# Designing a minibinder against phenyloxazoline synthase MbtB

The target is phenyloxazoline synthase MbtB from Corynebacterium.

Target sequence, possibly a single domain of the protein: MSEQDDRTVGTVGTTGDAGGAVPAGAGTPGAGPAELDAVMDRLTAKVAGLMNIGVSEIDPEEELMDQGLDSVRLVEVVSFLREQGYRADFADLAEDSSLSAWRELLEDLGEDLGD

Starting binder sequence: SSPYDRVIAKARRLVDFNKRAIAANGGRPVPGGLSRKGITALMLLAAYASALKNGDLYMAEIYRDNFLQLAPRLPERERREVEEVYEEVERMVN

Structure prediction before any mutation:
């Protein structure tokens, strides 16, 4: 097992576009996933503020409207996401209002921004 | 009291009733009731009527537009139900 450590070489490594959103340069640090993580952190903080609770009180797998988010505040979430460069529509956010679902939505939208 | 108060209260009561029905049904919409999207449509209408009552026409237009975006995604029965409330609000505007 002289090869790599699972975490060090990234996913696979060379010419692959194993994640289609990941540049073929293999292991470019901080690219798409880290940027999405940062956006999700800011989004989570925004939502916590709208709900007037701490970020740790949010269950990312449960719909936010079941956790106390007034669903009309999704208007402000759409505006926030568009400022972050994501063309999210109100109806898409309302389809499944969990943070985990929104992460997937943004991941898909980020692939469309792709360049 | 304002005629907007009546439709706002109606929408909020329907929201509250359907949220409780879903919770009592293991998190699933009950037959004949509203889905979560239907409930969100009613909450947008309450916000729309409230913005109109307060003279906040900028926010009223935003809430109305989002309702109109969401309503076509509802099952036909739910769409008709929420559109009845929408028409009540629109009669006050026109």
């Amino acid at each position: 097992m002289s090869e790599q450590d699972d975490r060090t070489v990234g996913t696979v490594g060379t010419t692959g576009d194993a994640g289609g959103a990941v540049p073929a340069g293999a292991g470019t640090p901080g690219a798409g996933p880290a940027e999405l993580d940062a956006v999700m952190d800011r989004l989570t903080a925004k939502v916590a503020g709208l709900m007037n609770i701490g970020v740790s009180e949010i269950d990312p797998e449960e719909e936010l409207m079941d956790q106390g988010l007034d669903s009309v505040r999704l208007v402000e979430v759409v505006s926030f996401l568009r400022e972050q460069g994501y063309r999210a529509d109100f109806a898409d956010l309302a389809e499944d209002s969990s943070l985990s679902a929104w992460r997937e939505l943004l991941e898909d939208l980020g692939e469309d921004l792709g360049d | 009291s304002s005629p907007y108060d009546r439709v706002i209260a109606k929408a909020r009561r329907l929201v509250d009733f359907n949220k409780r029905a879903i919770a009592a049904n293991g998190g699933r919409p009950v037959p004949g009731g509203l889905s979560r999207k239907g409930i969100t449509a009613l909450m947008l209408l309450a916000a729309y009527a409230s913005a109109l009552k307060n003279g906040d026409l900028y926010m009223a237009e935003i809430y109305r537009d989002n309702f109109l975006q969401l309503a076509p995604r509802l099952p036909e029965r739910e769409r008709r139900e929420v559109e009845e409330v929408y028409e009540e609000v629109e009669r006050m505007v026109n």

All structures and effects described here come from computation, and none has been measured in an experiment.

## Binder helices 2 and 3 along the target surface

The first candidate carries the binder mutation I62V, which is expected to leave affinity about the same. I62, on helix 3, rests against the target's V75, and valine keeps that contact. Both side chains are branched and hydrophobic, so the extra carbon of isoleucine appears to add little. The starting design remains the parent sequence, meaning the best design so far and the one from which the next candidate is made.

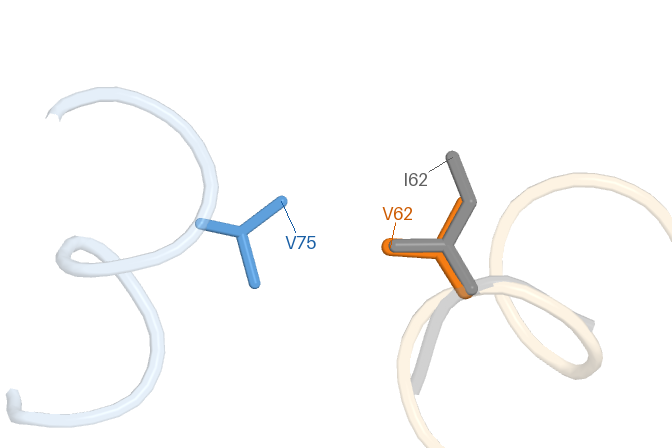
I62V beside the target's V75, with the old side chain in gray, the new one in orange and the target residue in blue. The close-ups each come from a single predicted structure, whose polar contacts are dashed; the text counts only contacts that most of the models share.

L44F is predicted to diminish binding. In the parent sequence, L44 on helix 2 lies against the target's F90, but with phenylalanine there the complex cannot be modelled with confidence. Aromatic rings often pair well, provided there is room at the right angle, and this space may simply fit leucine better. L44 stays.

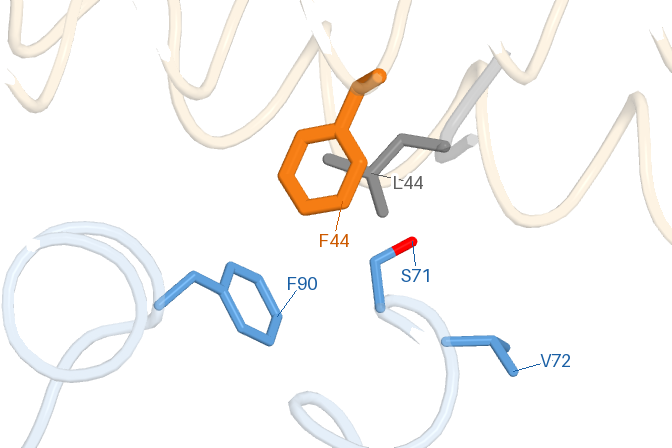
L44F with the target's S71, V72 and F90.

R73V is expected to reduce affinity sharply. From helix 3, R73 touches the target's A91 and forms a salt bridge, a pairing of opposite charges, with its D92. No reliable arrangement emerges for the mutant. Valine is short, uncharged and less comfortable in a helix, so lost reach, lost charge or a less stable helix could each contribute. The mutation is dropped.

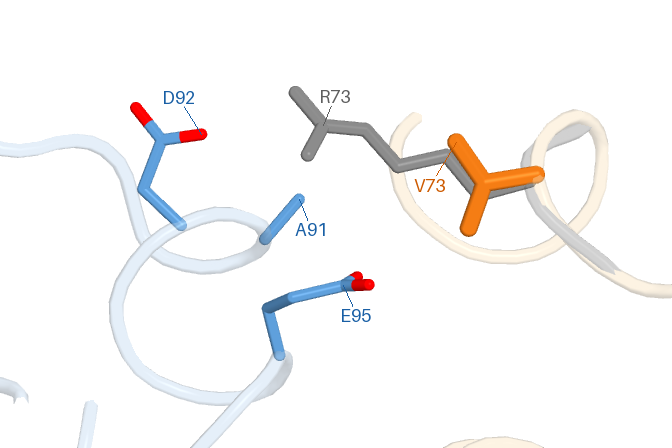
R73V laid onto the parent sequence's pose, near the target's A91, D92 and E95.

The next candidate, M43Y, is expected to hurt binding. M43 on helix 2 contacts the target's V72, while the placement of the tyrosine version is uncertain. Methionine can bend to follow a surface, and a rigid ring with a polar tip may be harder to accommodate. The parent sequence keeps M43.

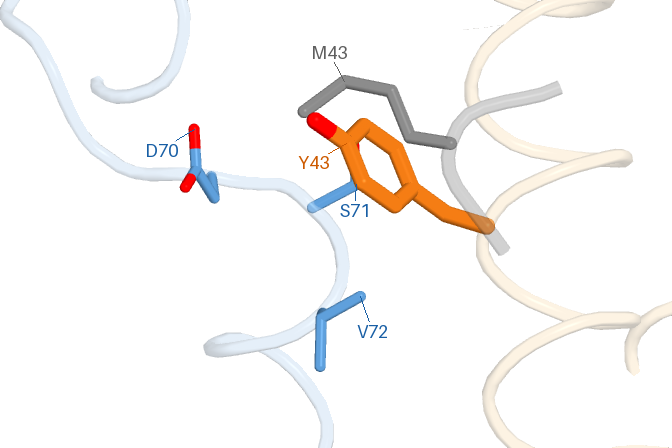
M43Y alongside the target's D70, S71 and V72.

With T40E, predicted binding diminishes greatly. T40 on helix 2 sits against the target's S71 and F90, and the glutamate version has no dependable binding geometry. A likely reason is that a negative charge is pushed into largely hydrophobic surroundings, on a target that is already acidic. Stripping water from a charged group is costly unless a partner compensates. T40E is set aside.

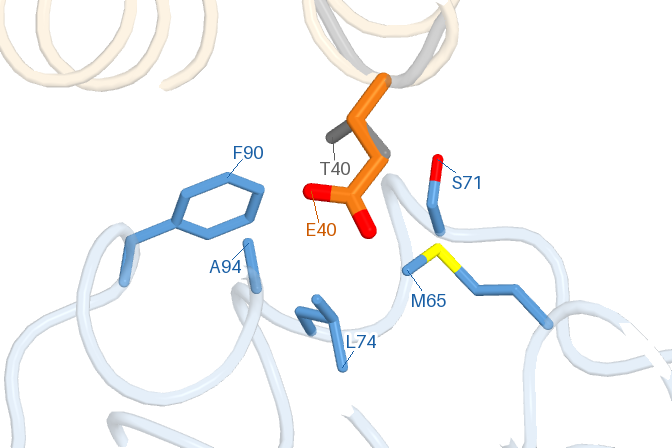
T40E superimposed on the parent sequence's pose, among the target's M65, S71, L74, F90 and A94.

R73N is predicted to diminish binding substantially. It removes the arginine that meets the target's A91 and D92, and the resulting complex is too uncertain to assign new contacts. Asparagine is polar where valine is hydrophobic, yet both fare poorly, which suggests that in this parent sequence a small side chain cannot replace what arginine supplies. R73 is retained.

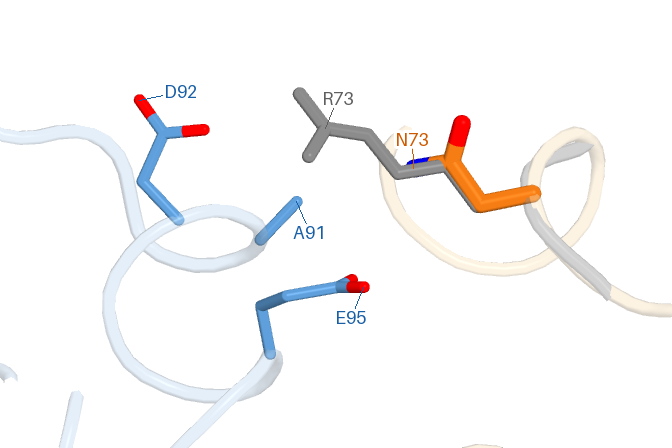
R73N placed on the parent sequence's pose, with the target's A91, D92 and E95.

L70A is expected to hurt a great deal. L70 on helix 3 only grazes the target's F90 and A91, yet the alanine version cannot be positioned reliably. Such light contacts do not explain so large an effect. Leucine may also brace neighboring binder side chains or help shield the interface from water, and it stays in place.

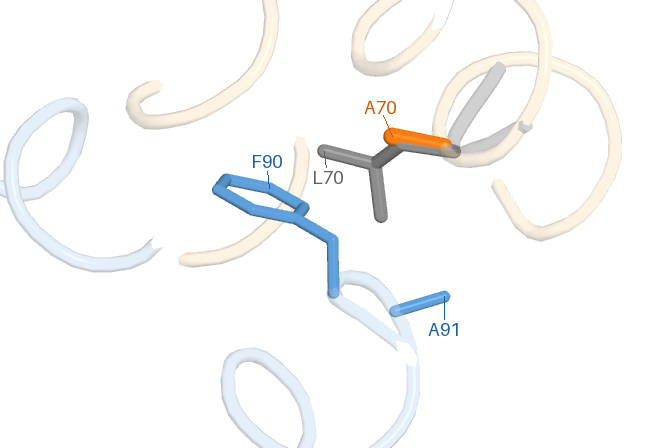
L70A overlaid on the parent sequence's pose, next to the target's F90 and A91.

For Q69D, the expectation is a large reduction in affinity. Q69 on helix 3 makes a hydrogen bond to the backbone of the target's F90, whereas the mutant yields no trustworthy model of the complex. Aspartate is shorter, lacks glutamine's hydrogen-bond donor and brings a negative charge near the target's D89. Any of these could be responsible, and the mutation is discarded.

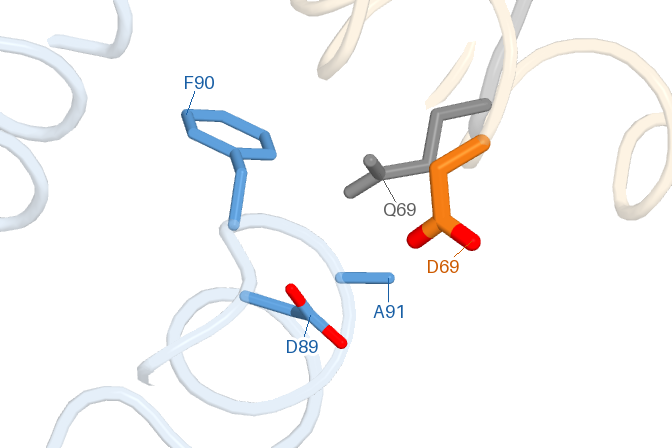
Q69D with the target's D89, F90 and A91.

## Helix 2 opposite the target's M65 and S71

T40H is predicted to boost binding strongly. Where threonine meets only the target's S71 and F90, histidine keeps F90, reaches M65 and A94, and hydrogen-bonds to S71 through both its side chain and its backbone. The ring appears to fill space that threonine leaves empty, without the negative charge of glutamate.

The surrounding interface adjusts too. The binder's I39 and M43 now lean on the target's M65, and its R36 meets the target's E63, while its I62 draws away from the target's V75. The T40H candidate becomes the parent sequence.

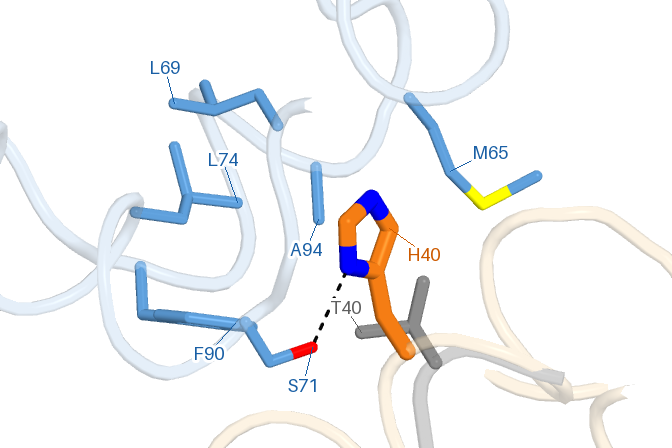
T40H among the target's M65, L69, S71, L74, F90 and A94.

A47D, made on this new parent sequence, is expected to reduce affinity markedly. A47 on helix 2 makes only glancing contact with the target's V72, and how the aspartate version would sit is unresolved. A larger, charged group is probably unwelcome beside that hydrophobic valine. A position can contribute little contact and still restrict what may go there. Alanine is kept.

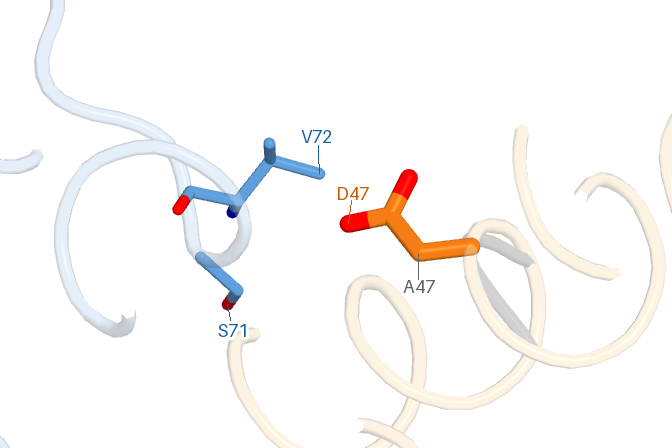
A47D laid onto the parent sequence's pose, by the target's S71 and V72.

## The edges of the interface

P72A is predicted to diminish binding severely. P72 on helix 3 has no lasting contact with the target, and the alanine version gives no convincing complex, so contacts offer no explanation. Proline restricts the backbone and often bends a helix, and here it may help aim the binder's nearby Q69 and R73. The proline remains.

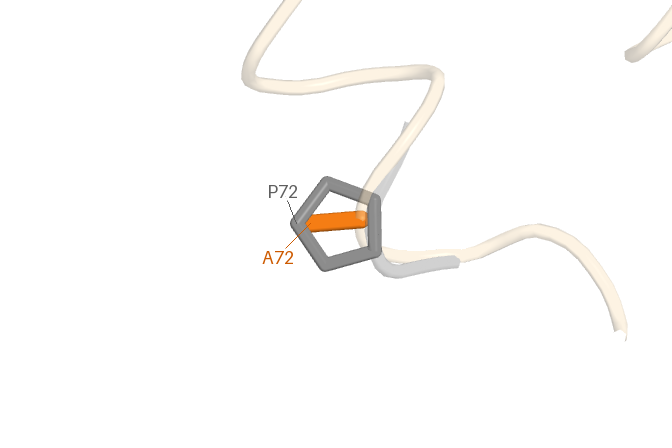
P72A superimposed on the parent sequence's pose, with no target residue close enough to be drawn.

K37H is expected to hurt considerably. K37 on helix 2 lies along the target's E95 and forms a salt bridge with it, while the mutant's position on the target is uncertain. Histidine is shorter, stiffer and mostly uncharged at neutral pH, so it probably cannot reproduce that pairing. The mutation is not carried forward.

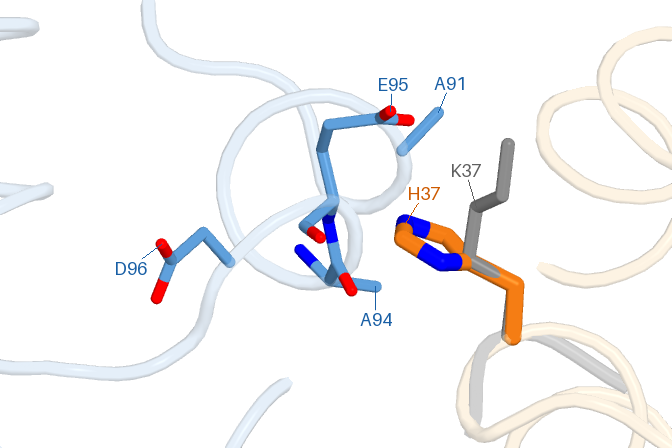
K37H placed on the parent sequence's pose, near the target's A91, A94, E95 and D96.

With I62Q, affinity is expected to fall steeply. In the current parent sequence, I62 on helix 3 merely brushes the target's V75, which hardly accounts for the result, and the glutamine version cannot be placed with confidence. Since valine is tolerated in the starting design, hydrophobic character may matter more than exact size, perhaps for the binder's own fold. I62 stays.

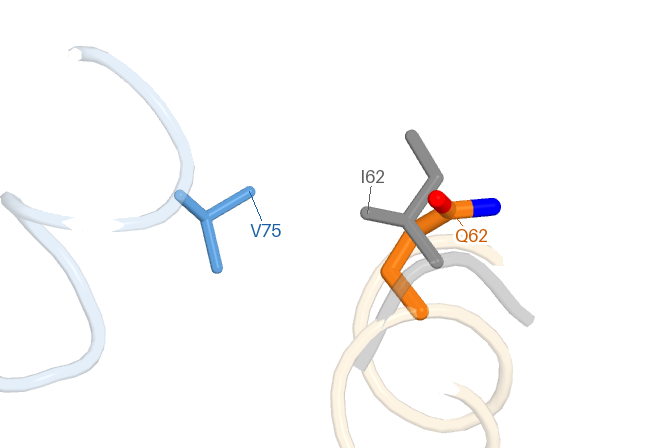
I62Q next to the target's V75.

K37T is predicted to diminish binding. Threonine only skims the target's A94 and E95, and lysine's salt bridge to E95 is gone. The binder's R73 picks up a salt bridge to E95, but apparently this does not make up the difference. Together with K37H, the result suggests that position 37 benefits from a long, positive side chain, and lysine is kept.

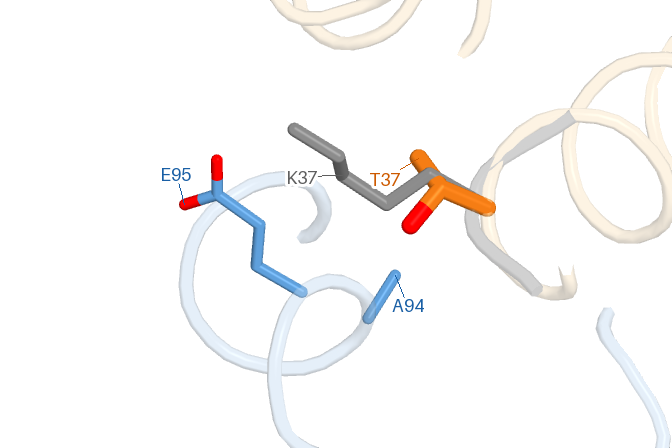
K37T with the target's A94 and E95.

## Around the target's S71, F90 and D92

H40W is expected to enhance affinity greatly. Tryptophan keeps histidine's contacts with the target's M65, F90 and A94, and also presses against L69, D70, S71, L74 and S97. Position 40 gives up its hydrogen bonds to the target's S71, but the backbones of the binder's M43 and L44 now bond to that serine, while M43 stops packing against it.

The progression from threonine to histidine to tryptophan suggests a roomy, mostly hydrophobic pocket that rewards a broad ring. H40W is carried forward into the new parent sequence.

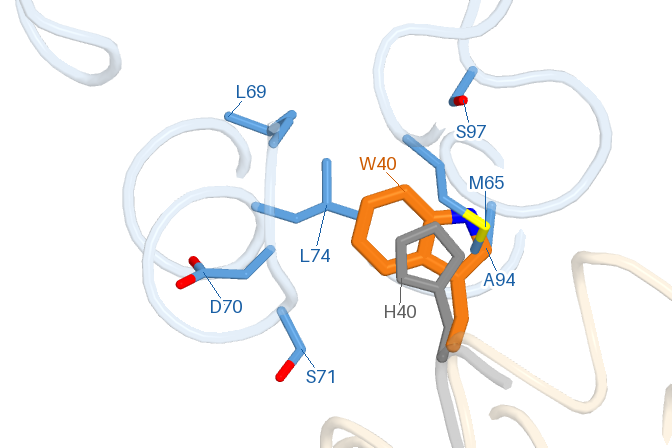
H40W surrounded by the target's M65, L69, D70, S71, L74, A94 and S97.

R73H is predicted to leave binding essentially unchanged. Histidine still touches the target's A91, although the salt bridge to D92 disappears, as does a contact between the binder's Q69 and the target's A91. That salt bridge therefore seems dispensable in this parent sequence. Histidine may cover A91 better than valine or asparagine, or W40 may make the interface more forgiving. Those earlier candidates have T40, so the two explanations cannot be separated. With no gain predicted, R73 remains.

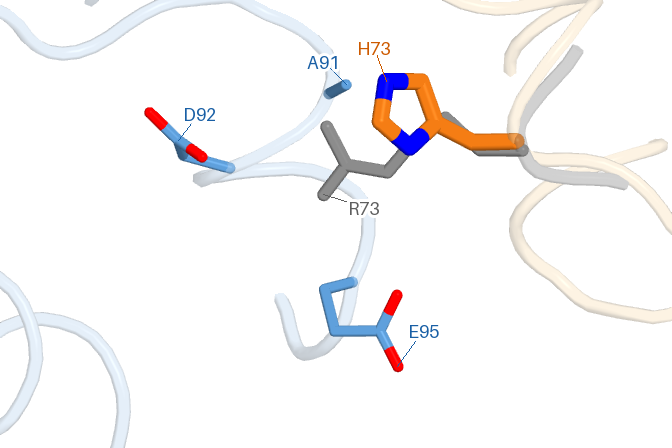
R73H beside the target's A91, D92 and E95.

M43R is expected to reduce affinity by a wide margin. M43 contacts the target's M65 and D70, and its backbone bonds to S71. Arginine keeps D70 and hydrogen-bonds to the backbone of the target's L69, but loses the M65 and S71 interactions. Elsewhere, the binder's W40 gains a backbone hydrogen bond to the target's S71, its R73 gains a salt bridge to the target's D89, and its Q69 loses touch with the target's A91.

The new polar contacts apparently do not repay the loss of methionine's hydrophobic fit, or the cost of bringing a charge beside the pocket. M43 is retained.

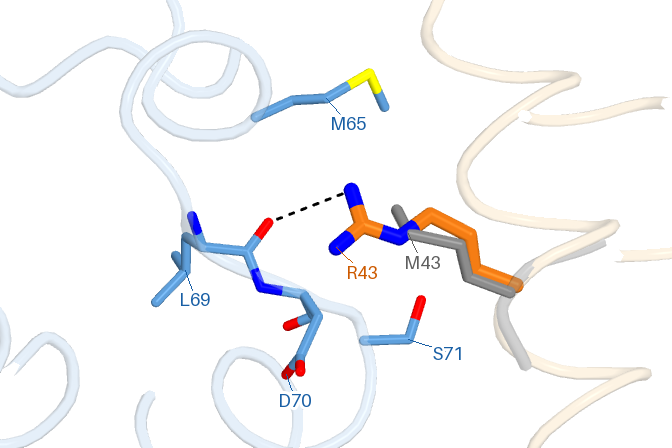
M43R with the target's M65, L69, D70 and S71.

## The interface as a whole

The best design overall differs from the start only by T40W, reached by way of histidine, and is predicted to bind far better, with a confidently modelled interface.

Final binder sequence: SSPYDRVIAKARRLVDFNKRAIAANGGRPVPGGLSRKGIWALMLLAAYASALKNGDLYMAEIYRDNFLQLAPRLPERERREVEEVYEEVERMVN

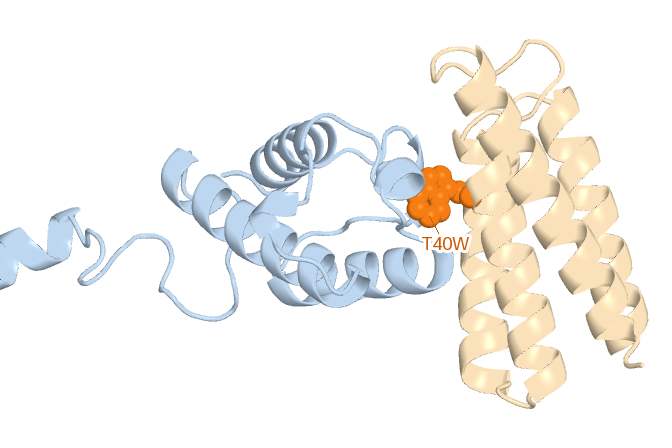
The whole final complex, with the target in pale blue, the binder in pale orange and the T40W side chain as orange spheres.

Above all, the predictions favor a large aromatic side chain at binder position 40, where tryptophan settles among the target's M65, L69, L74, F90 and A94. Beside it they favor moderately sized hydrophobic residues, with M43 against the target's M65, and L44 and L70 against its F90. The binder's K19 and I39 also cover the target's M65, its Y63 meets the target's V72 and V75, and its N66 meets the target's F90, though no candidate tests these positions.

Toward the acidic rim, the predictions favor a long, positive side chain at binder position 37 to pair with the target's E95, and the binder's untested R36 pairs similarly with the target's D66. Binder position 69 does better with glutamine than aspartate. Position 73 appears to need a side chain that reaches the target's A91, and either arginine or histidine serves once W40 is present.

On the binder, the predictions argue against acidic residues at 40, 47 and 69, aromatic bulk at 43 and 44, arginine at 43, and small replacements at 37, 70 and 73. They also favor keeping a hydrophobic residue at 62 and proline at 72, even though these positions have little or no contact with the target.